The target is a DNA-entry nuclease from an unclassified Paenibacillus.

Target sequence: MPAVEEAPIEYDKWGRMKYHPDYHFNHKKPYSLKECAYIVQNYRRGDVKNLAFLVGRTEHCLRSKVDYFRKTGKFDQLMKMDIGDWEPIEYEIS

Starting binder sequence: SKDLSPETLEKVEQYAARLKRLVKRAQRHQPASEEVNIIQVPLGHLIRKLKKRRRKAGRAQRRILSKLLRSAQRQDRIINRIARRVARAEAQ

Co-folded model of the target and the binder:
């Protein structure tokens, strides 16, 4: 299999992976309410890297999104939201 | 029965294919341990999800999910072997 179009993996100064199309497959796609709740409910300082790859978004975007939820008072609502069995693998675009 | 919708199944298939591509890249490019870990974790998650969904699926979809599960498990064995090799090299 040819590797002619493989993009290099690059990191920023904090060691976070920059946008890469094979890893961040939801980059710039809108967030659904269930995805936001999933992110908040699984957000932990040590696990953000893994959560980022699970949802297909950069770690930078996830940290920024969570900071936004905290500043706007949405974090607690999202933390308490019942999202059933929802998982990022089943992400649905509305 | 709790079959996945055709749209969701396609997304699961695309996700599985993406992880397989990342494992193949790791075989070719001798990755750092962080690059291996970022494949291992989502692949483990995929495997657990496929097992759960397979138990809930009807006969036809169960066969499809079983094929995906076997492929994901093969990729998991490959990436774990790479992880052990990388860990040994870093211990030197």
């Amino acid at each position: 299999m040819p590797a002619v179009e493989e993009a290099p993996i690059e990191y920023d100064k904090w060691g976070r992976m920059k946008y890469h199309p094979d890893y961040h497959f939801n980059h710039k796609k809108p967030y659904s309410l269930k995805e936001c709740a999933y992110i908040v409910q699984n957000y932990r300082r040590g696990d953000v890297k893994n959560l980022a790859f699970l949802v297909g978004r950069t770690e930078h975007c996830l940290r920024s999104k969570v900071d936004y939820f905290r500043k706007t008072g949405k974090f607690d609502q999202l933390m308490k939201m019942d999202i059933g069995d929802w998982e990022p693998i089943e992400y649905e675009i509305s | 029965s709790k079959d996945l919708s055709p749209e969701t199944l396609e997304k699961v298939e695309q996700y599985a294919a993406r992880l397989k591509r990342l494992v193949k890249r790791a075989q070719r490019h001798q990755p750092a341990s962080e690059e291996v870990n970022i494949i291992q974790v989502p692949l483990g998650h995929l495997i657990r999800k496929l097992k759960k969904r397979r138990r809930k699926a009807g006969r036809a979809q169960r066969r499809i999910l079983s094929k995906l599960l076997r492929s994901a498990q093969r990729q998991d064995r490959i990436i774990n072997r790479i992880a052990r090799r990388v860990a040994r090299a870093e211990a030197q």

All structures and binding effects described here are predicted by computation, and none has been measured in a laboratory.

Problem. True or false: with R25Q+E35M, the binder is predicted to bind less well than the starting design.

Solution. True, it is predicted to bind less well. Originally, R25 in the binder's first helix hydrogen-bonds to target H20 and the backbone of target A7. Both it and binder E35, in the second helix, rest against target I9. The variant has no reliable modelled placement, so its contacts cannot be read and neither change can be singled out.

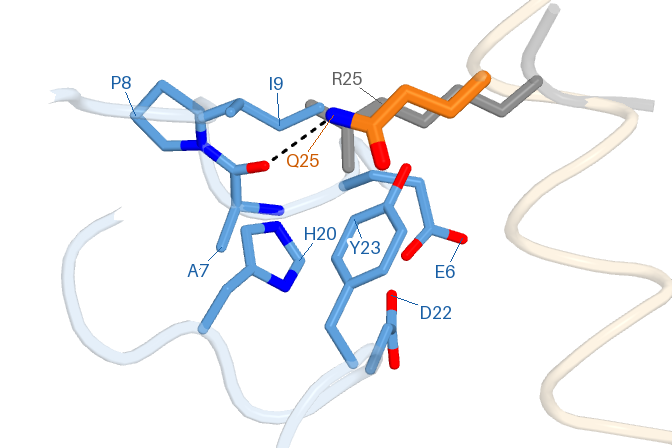
R25Q near target E6, A7, I9 and H20, with the old side chain gray, the new one orange and target residues blue. These views use one predicted model apiece and draw its polar contacts as dashes; the text follows the consensus of the predictions, so the two can differ.

Problem. Is the T8Q+K49Y variant expected to hold the target more tightly than the starting design?

Solution. Seemingly yes, by a wide margin. In the binder's first helix, Q8 meets target I93 where T8 met E90. In the second, K49 lay against target E87 and I89, while Y49 covers I89, E90 and I93. An aromatic ring plausibly suits those two isoleucines better than lysine does, though the changes are not tested separately. Binder Y15 and R18 also gain target E92, while a few contacts elsewhere disappear. This becomes the best design so far.

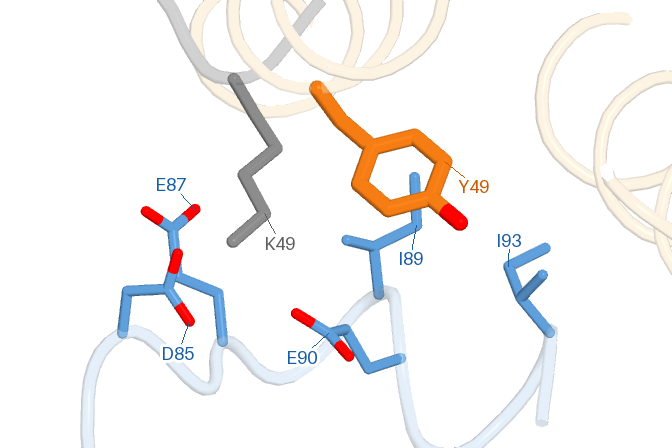
K49Y beside target E87, I89, E90 and I93.

Problem. Is the A32S variant a stronger or weaker predicted binder than the best design so far?

Solution. Neither, it is predicted to be about on par. Binder position 32 lies in a loop, where neither alanine nor serine keeps a steady contact with the target. The salt bridge from binder R18 to target E92 disappears at no evident cost. The change is not kept.

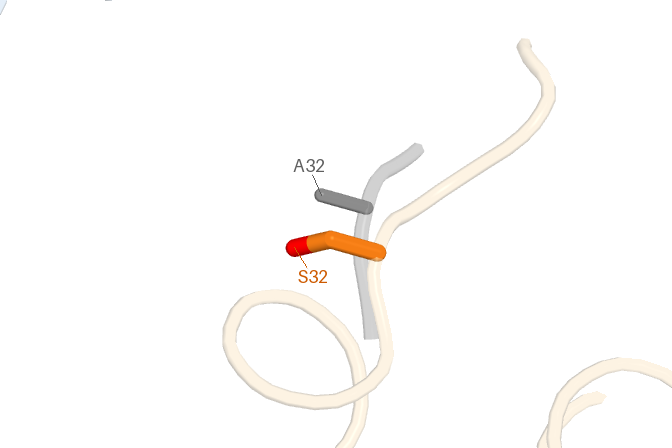
A32S, with no target residue close enough to draw.

Problem. Would R18N hurt how the binder sticks to the target in the model?

Solution. Yes, it is predicted to hurt. From the binder's first helix, R18 leans on target F25 and pairs with E92, whereas the shorter, neutral asparagine holds neither. Since the previous variant loses that salt bridge harmlessly, the reach to F25 may matter more. R18 stays.

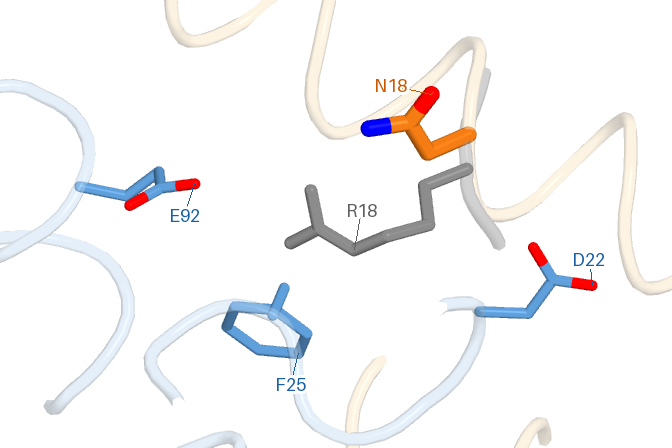
R18N near target D22, F25 and E92.

Problem. True or false: with P42N, predicted binding falls below that of the best design so far.

Solution. False, it is predicted to bind better. P42, in the binder's second helix, only grazes target L54, while N42 settles against F53. Neighbouring binder residues V41 and H45 gain target N50 and I89, although the first helix loses contacts with E92 and I93. Proline lacks the backbone NH used in helical hydrogen bonding, so replacing it may help this helix seat itself. P42N joins the best design so far.

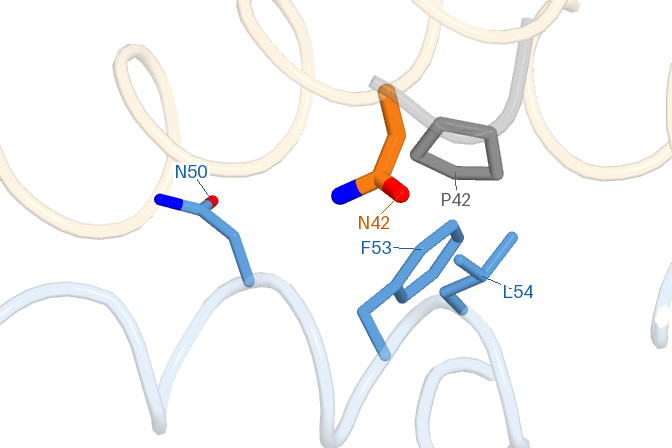
P42N beside target N50, F53 and L54.

Problem. Does the Q14Y+L19M+R25T variant have a tighter predicted hold on the target?

Solution. Seemingly not, as its modelled grip loosens greatly. All three changes lie in the binder's first helix. Q14 brushed target E92, L19 touched F53, and R25 engaged E6, A7 and I9. None of the replacements keeps a steady contact. Threonine lacks arginine's reach and charge, a likely cost, but the other changes may contribute. The variant is dropped.

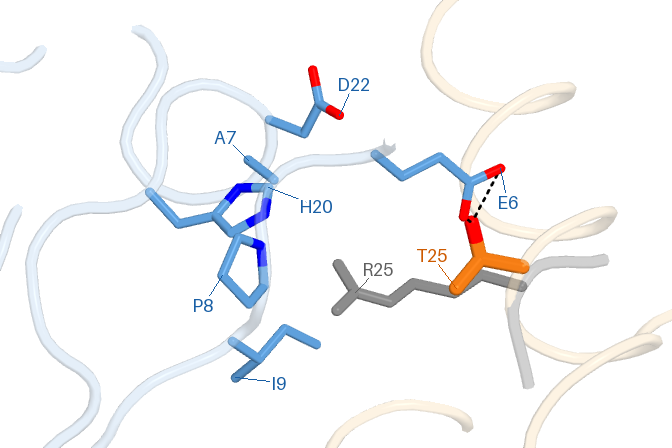
R25T near target E6, A7 and I9.

Problem. Is L22T+R53W predicted to make a stronger or weaker binder than the best design so far?

Solution. Weaker, by prediction. L22, in the binder's first helix, spans target Y23 and F53, but the smaller, more polar threonine retains only Y23. In the second helix, tryptophan replaces R53's salt bridge to target E90 with a glancing touch. Either loss could explain the result, and neither change is kept.

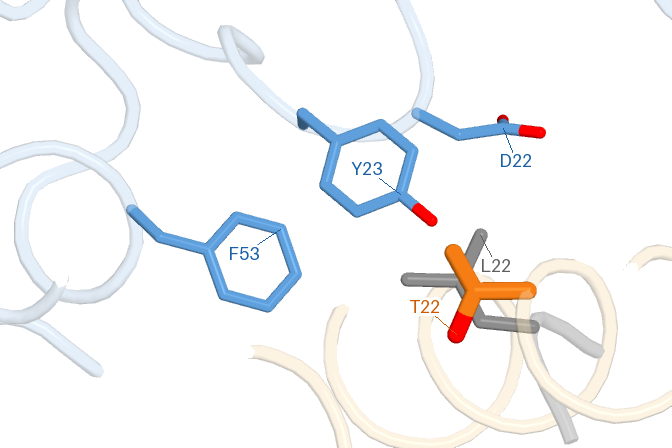
L22T beside target D22, Y23 and F53.

Problem. Would Y15R+L19D+R53F be expected to hurt binding?

Solution. Yes, it is predicted to hurt. Binder Y15 lies against target F25, F53 and I89, of which arginine keeps only I89. Aspartate at binder position 19 gives up leucine's contact with target F53. Phenylalanine at binder position 53 touches target D85 but cannot form the salt bridge to E90. Charged side chains probably suit the hydrophobic patch poorly, though the three effects cannot be separated. The variant is set aside.

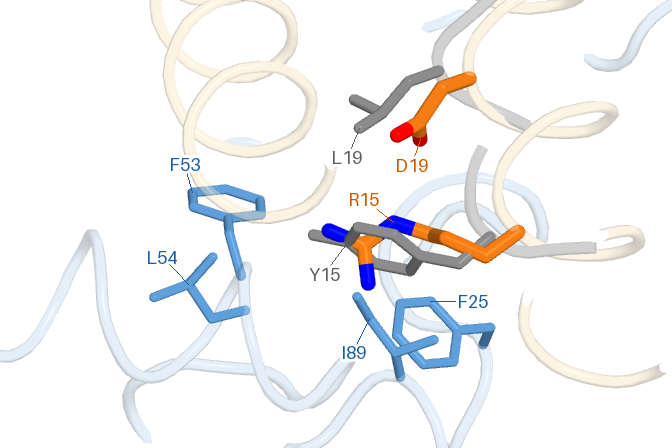
Y15R and L19D near target F25, F53, L54 and I89.

Problem. True or false: A32M+E35I+I38E lowers predicted binding relative to the best design so far.

Solution. True, it is predicted to bind much less well. Binder loop residue 32 loses a faint contact with target Y11, and residue 35 moves from target I9 to Y23. In the second helix, I38 rested on target Y23 and F53, while E38 meets N50 and F53. A carboxylate against that aromatic surface may be costly, as may leaving I9. None of the changes is kept.

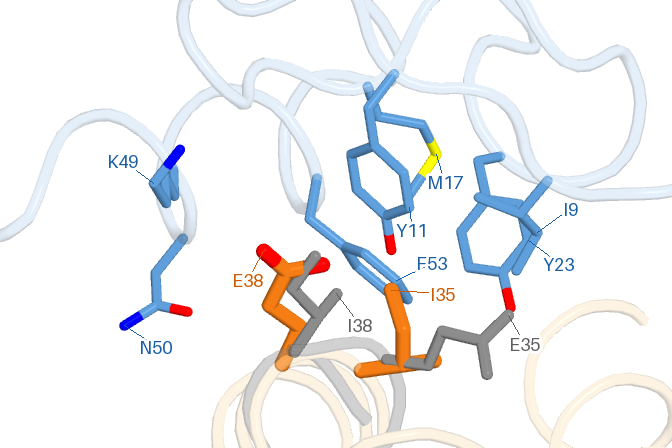
I38E and E35I near target I9, Y23, N50 and F53.

Problem. Should the L4S+E35D+H45N variant hold the target more tightly in the model?

Solution. Seemingly not, for its predicted grip is far looser. Beforehand, binder L4, in a loop, touches target E90, and binder E35 touches I9. H45, in the binder's second helix, contacts target L54 and I89 and hydrogen-bonds to E87. Each replacement is smaller and might fall short of its partners, but the model finds no dependable arrangement in which to check this. The variant is dropped.

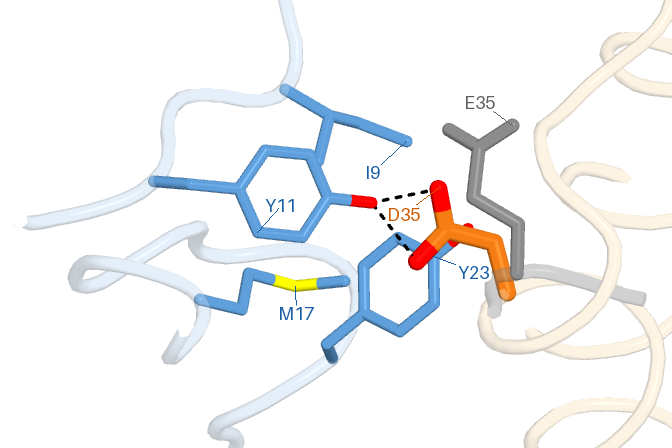
E35D near target I9, Y11, M17 and Y23.

Problem. Is the R25N variant a stronger or weaker predicted binder than the best design so far?

Solution. Much weaker, the model suggests. Binder R25 forms a salt bridge with target E6, hydrogen-bonds to the backbone of A7 and lies along I9. Asparagine manages only a hydrogen bond to E6, and the binder shifts on the target. This lone change suggests that arginine's length and charge anchor this end, consistent with the earlier glutamine and threonine variants. R25 stays.

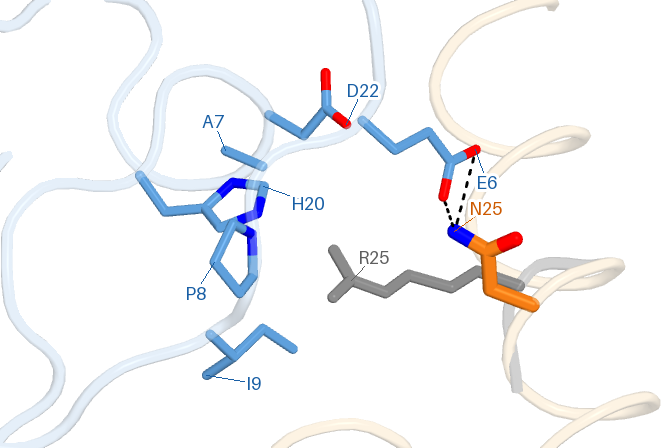
R25N near target E6, A7 and I9.

Problem. Would E34D+I38G+I78R hurt the binder's predicted attachment?

Solution. No, it is predicted to help a great deal. In the binder's second helix, D34 keeps the salt bridge to target K49 and adds contact with Y11. G38 only skims target Y23 and F53, and position 78, in the third helix, has no steady contact before or after. Farther off, binder Q8, K11 and Y15 gain target I93, S94 and E92, while some contacts with E87 and I89 go. Removing bulk at 38 may let the helices resettle, but the contacts do not clearly explain so large a gain. All three changes enter the best design so far.

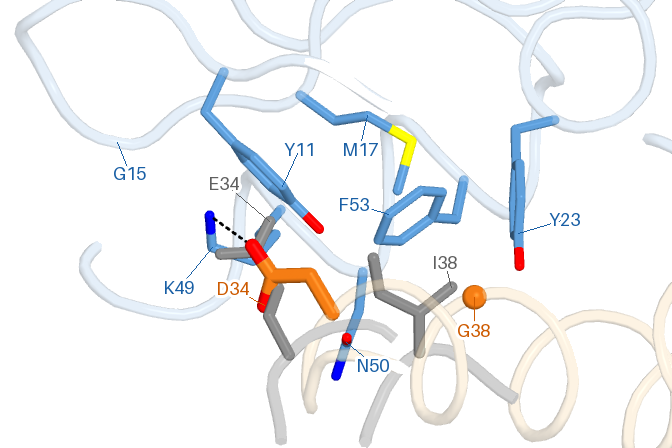
E34D and I38G near target Y11, Y23, K49 and F53.

Problem. True or false: with R18K+R21K+I39H, the binder is expected to bind less well than the best design so far.

Solution. True, predicted binding declines. Binder R18 now touches target F25 and hydrogen-bonds to the backbone of D22, while binder R21 forms a salt bridge with D22. K18 scarcely reaches F25, and K21 has no steady partner. Binder H39 keeps isoleucine's contact with target Y23 and adds a hydrogen bond. Lysine preserves charge, so arginine's broad hydrogen-bonding tip may be what is missed. The variant is not kept.

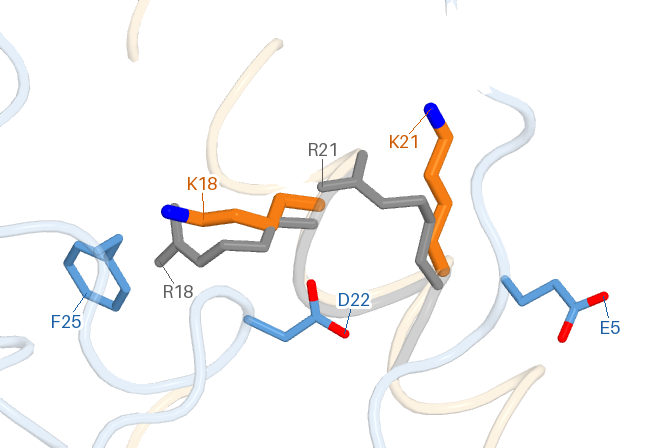
R18K and R21K near target D22 and F25.

Problem. Does the K11F+L22K variant grip the target more tightly in the model?

Solution. Seemingly not, since its predicted hold weakens sharply. In the binder's first helix, K11 touches target I93 and hydrogen-bonds to the backbone of S94, whereas F11 meets F25, I89 and Y91. Binder K22 keeps leucine's partners, target D22 and Y23, and adds a hydrogen bond to the D22 backbone. Binder Q8, Y15 and R18 all lose interactions, suggesting that the new contacts come at the expense of the helix's fit. Both changes are discarded.

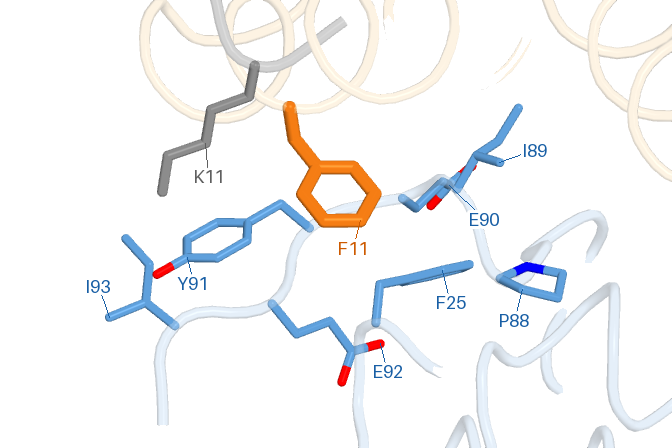
K11F near target F25, I89, Y91 and I93.

Problem. Is R18Y+L22F predicted to bind more strongly or more weakly than the best design so far?

Solution. Far more weakly, by prediction. Binder Y18 loses arginine's hold on target D22 and F25, and binder F22 keeps target D22 but loses Y23. Rigid rings may fit poorly here, even beside the target's own aromatics. The result agrees with the other variants at these positions, so R18 and L22 stay.

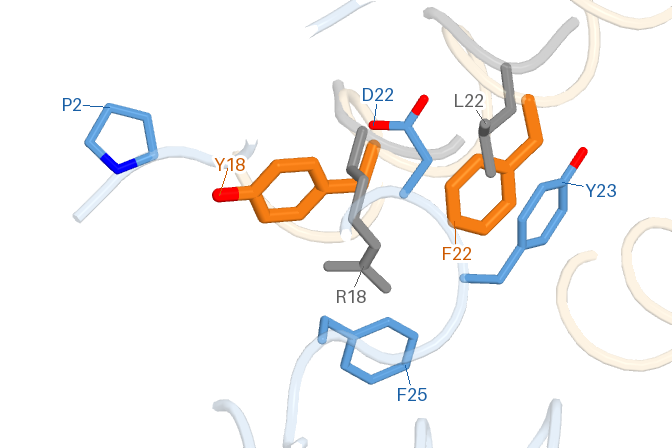
R18Y and L22F near target D22, Y23 and F25.

Problem. Would H29R+D34E+N42Q hurt binding in the model?

Solution. No, it is predicted to have no real effect. Binder loop residue 29 loses a marginal touch with target E6. Binder E34 keeps the salt bridge to target K49 and reaches M17 and F53, but comes near the like-charged E59. Binder Q42 retains asparagine's hydrogen bond to the target F53 backbone and adds one to that of Y23. Gains and losses may cancel, and the changes are not kept.

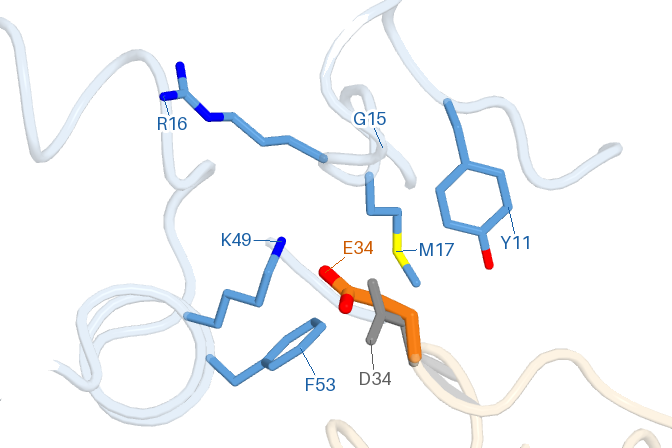
D34E near target Y11, M17, K49 and F53.

The best design overall carries T8Q+E34D+I38G+P42N+K49Y+I78R. It is predicted to bind far better than the start, with a confidently modelled interface.

Final binder sequence: SKDLSPEQLEKVEQYAARLKRLVKRAQRHQPASDEVNGIQVNLGHLIRYLKKRRRKAGRAQRRILSKLLRSAQRQDRRINRIARRVARAEAQ

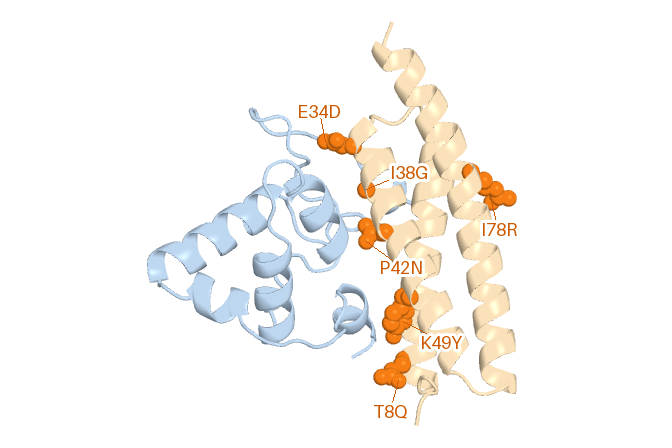
The final complex, with the target pale blue, the binder pale orange and side chains that differ from the start as orange spheres.

Against this target, the predictions favor long, positive side chains along the binder's first helix: R25 at target A7 and I9, and R18 at D22 and F25. Single changes support both, while R21 and R28 add salt bridges to target D22 and E6. They also favor aromatic binder residues Y15 and Y49 around target I89, with L22 against target Y23 and H45 against L54 and I89. Binder Q8 and K11 hold the target's tail at I93 and S94.

In the binder's second helix, the predictions favor an acid at 34 for target K49, E35 beside target I9, and an amide rather than proline at 42 beside target F53. Glycine at 38 is favored only as part of a combined change. The predictions argue against shortening R18 or R25 and, less certainly because the changes come in groups, against rings at binder positions 11, 18 and 22 or charges at 15, 19 and 38.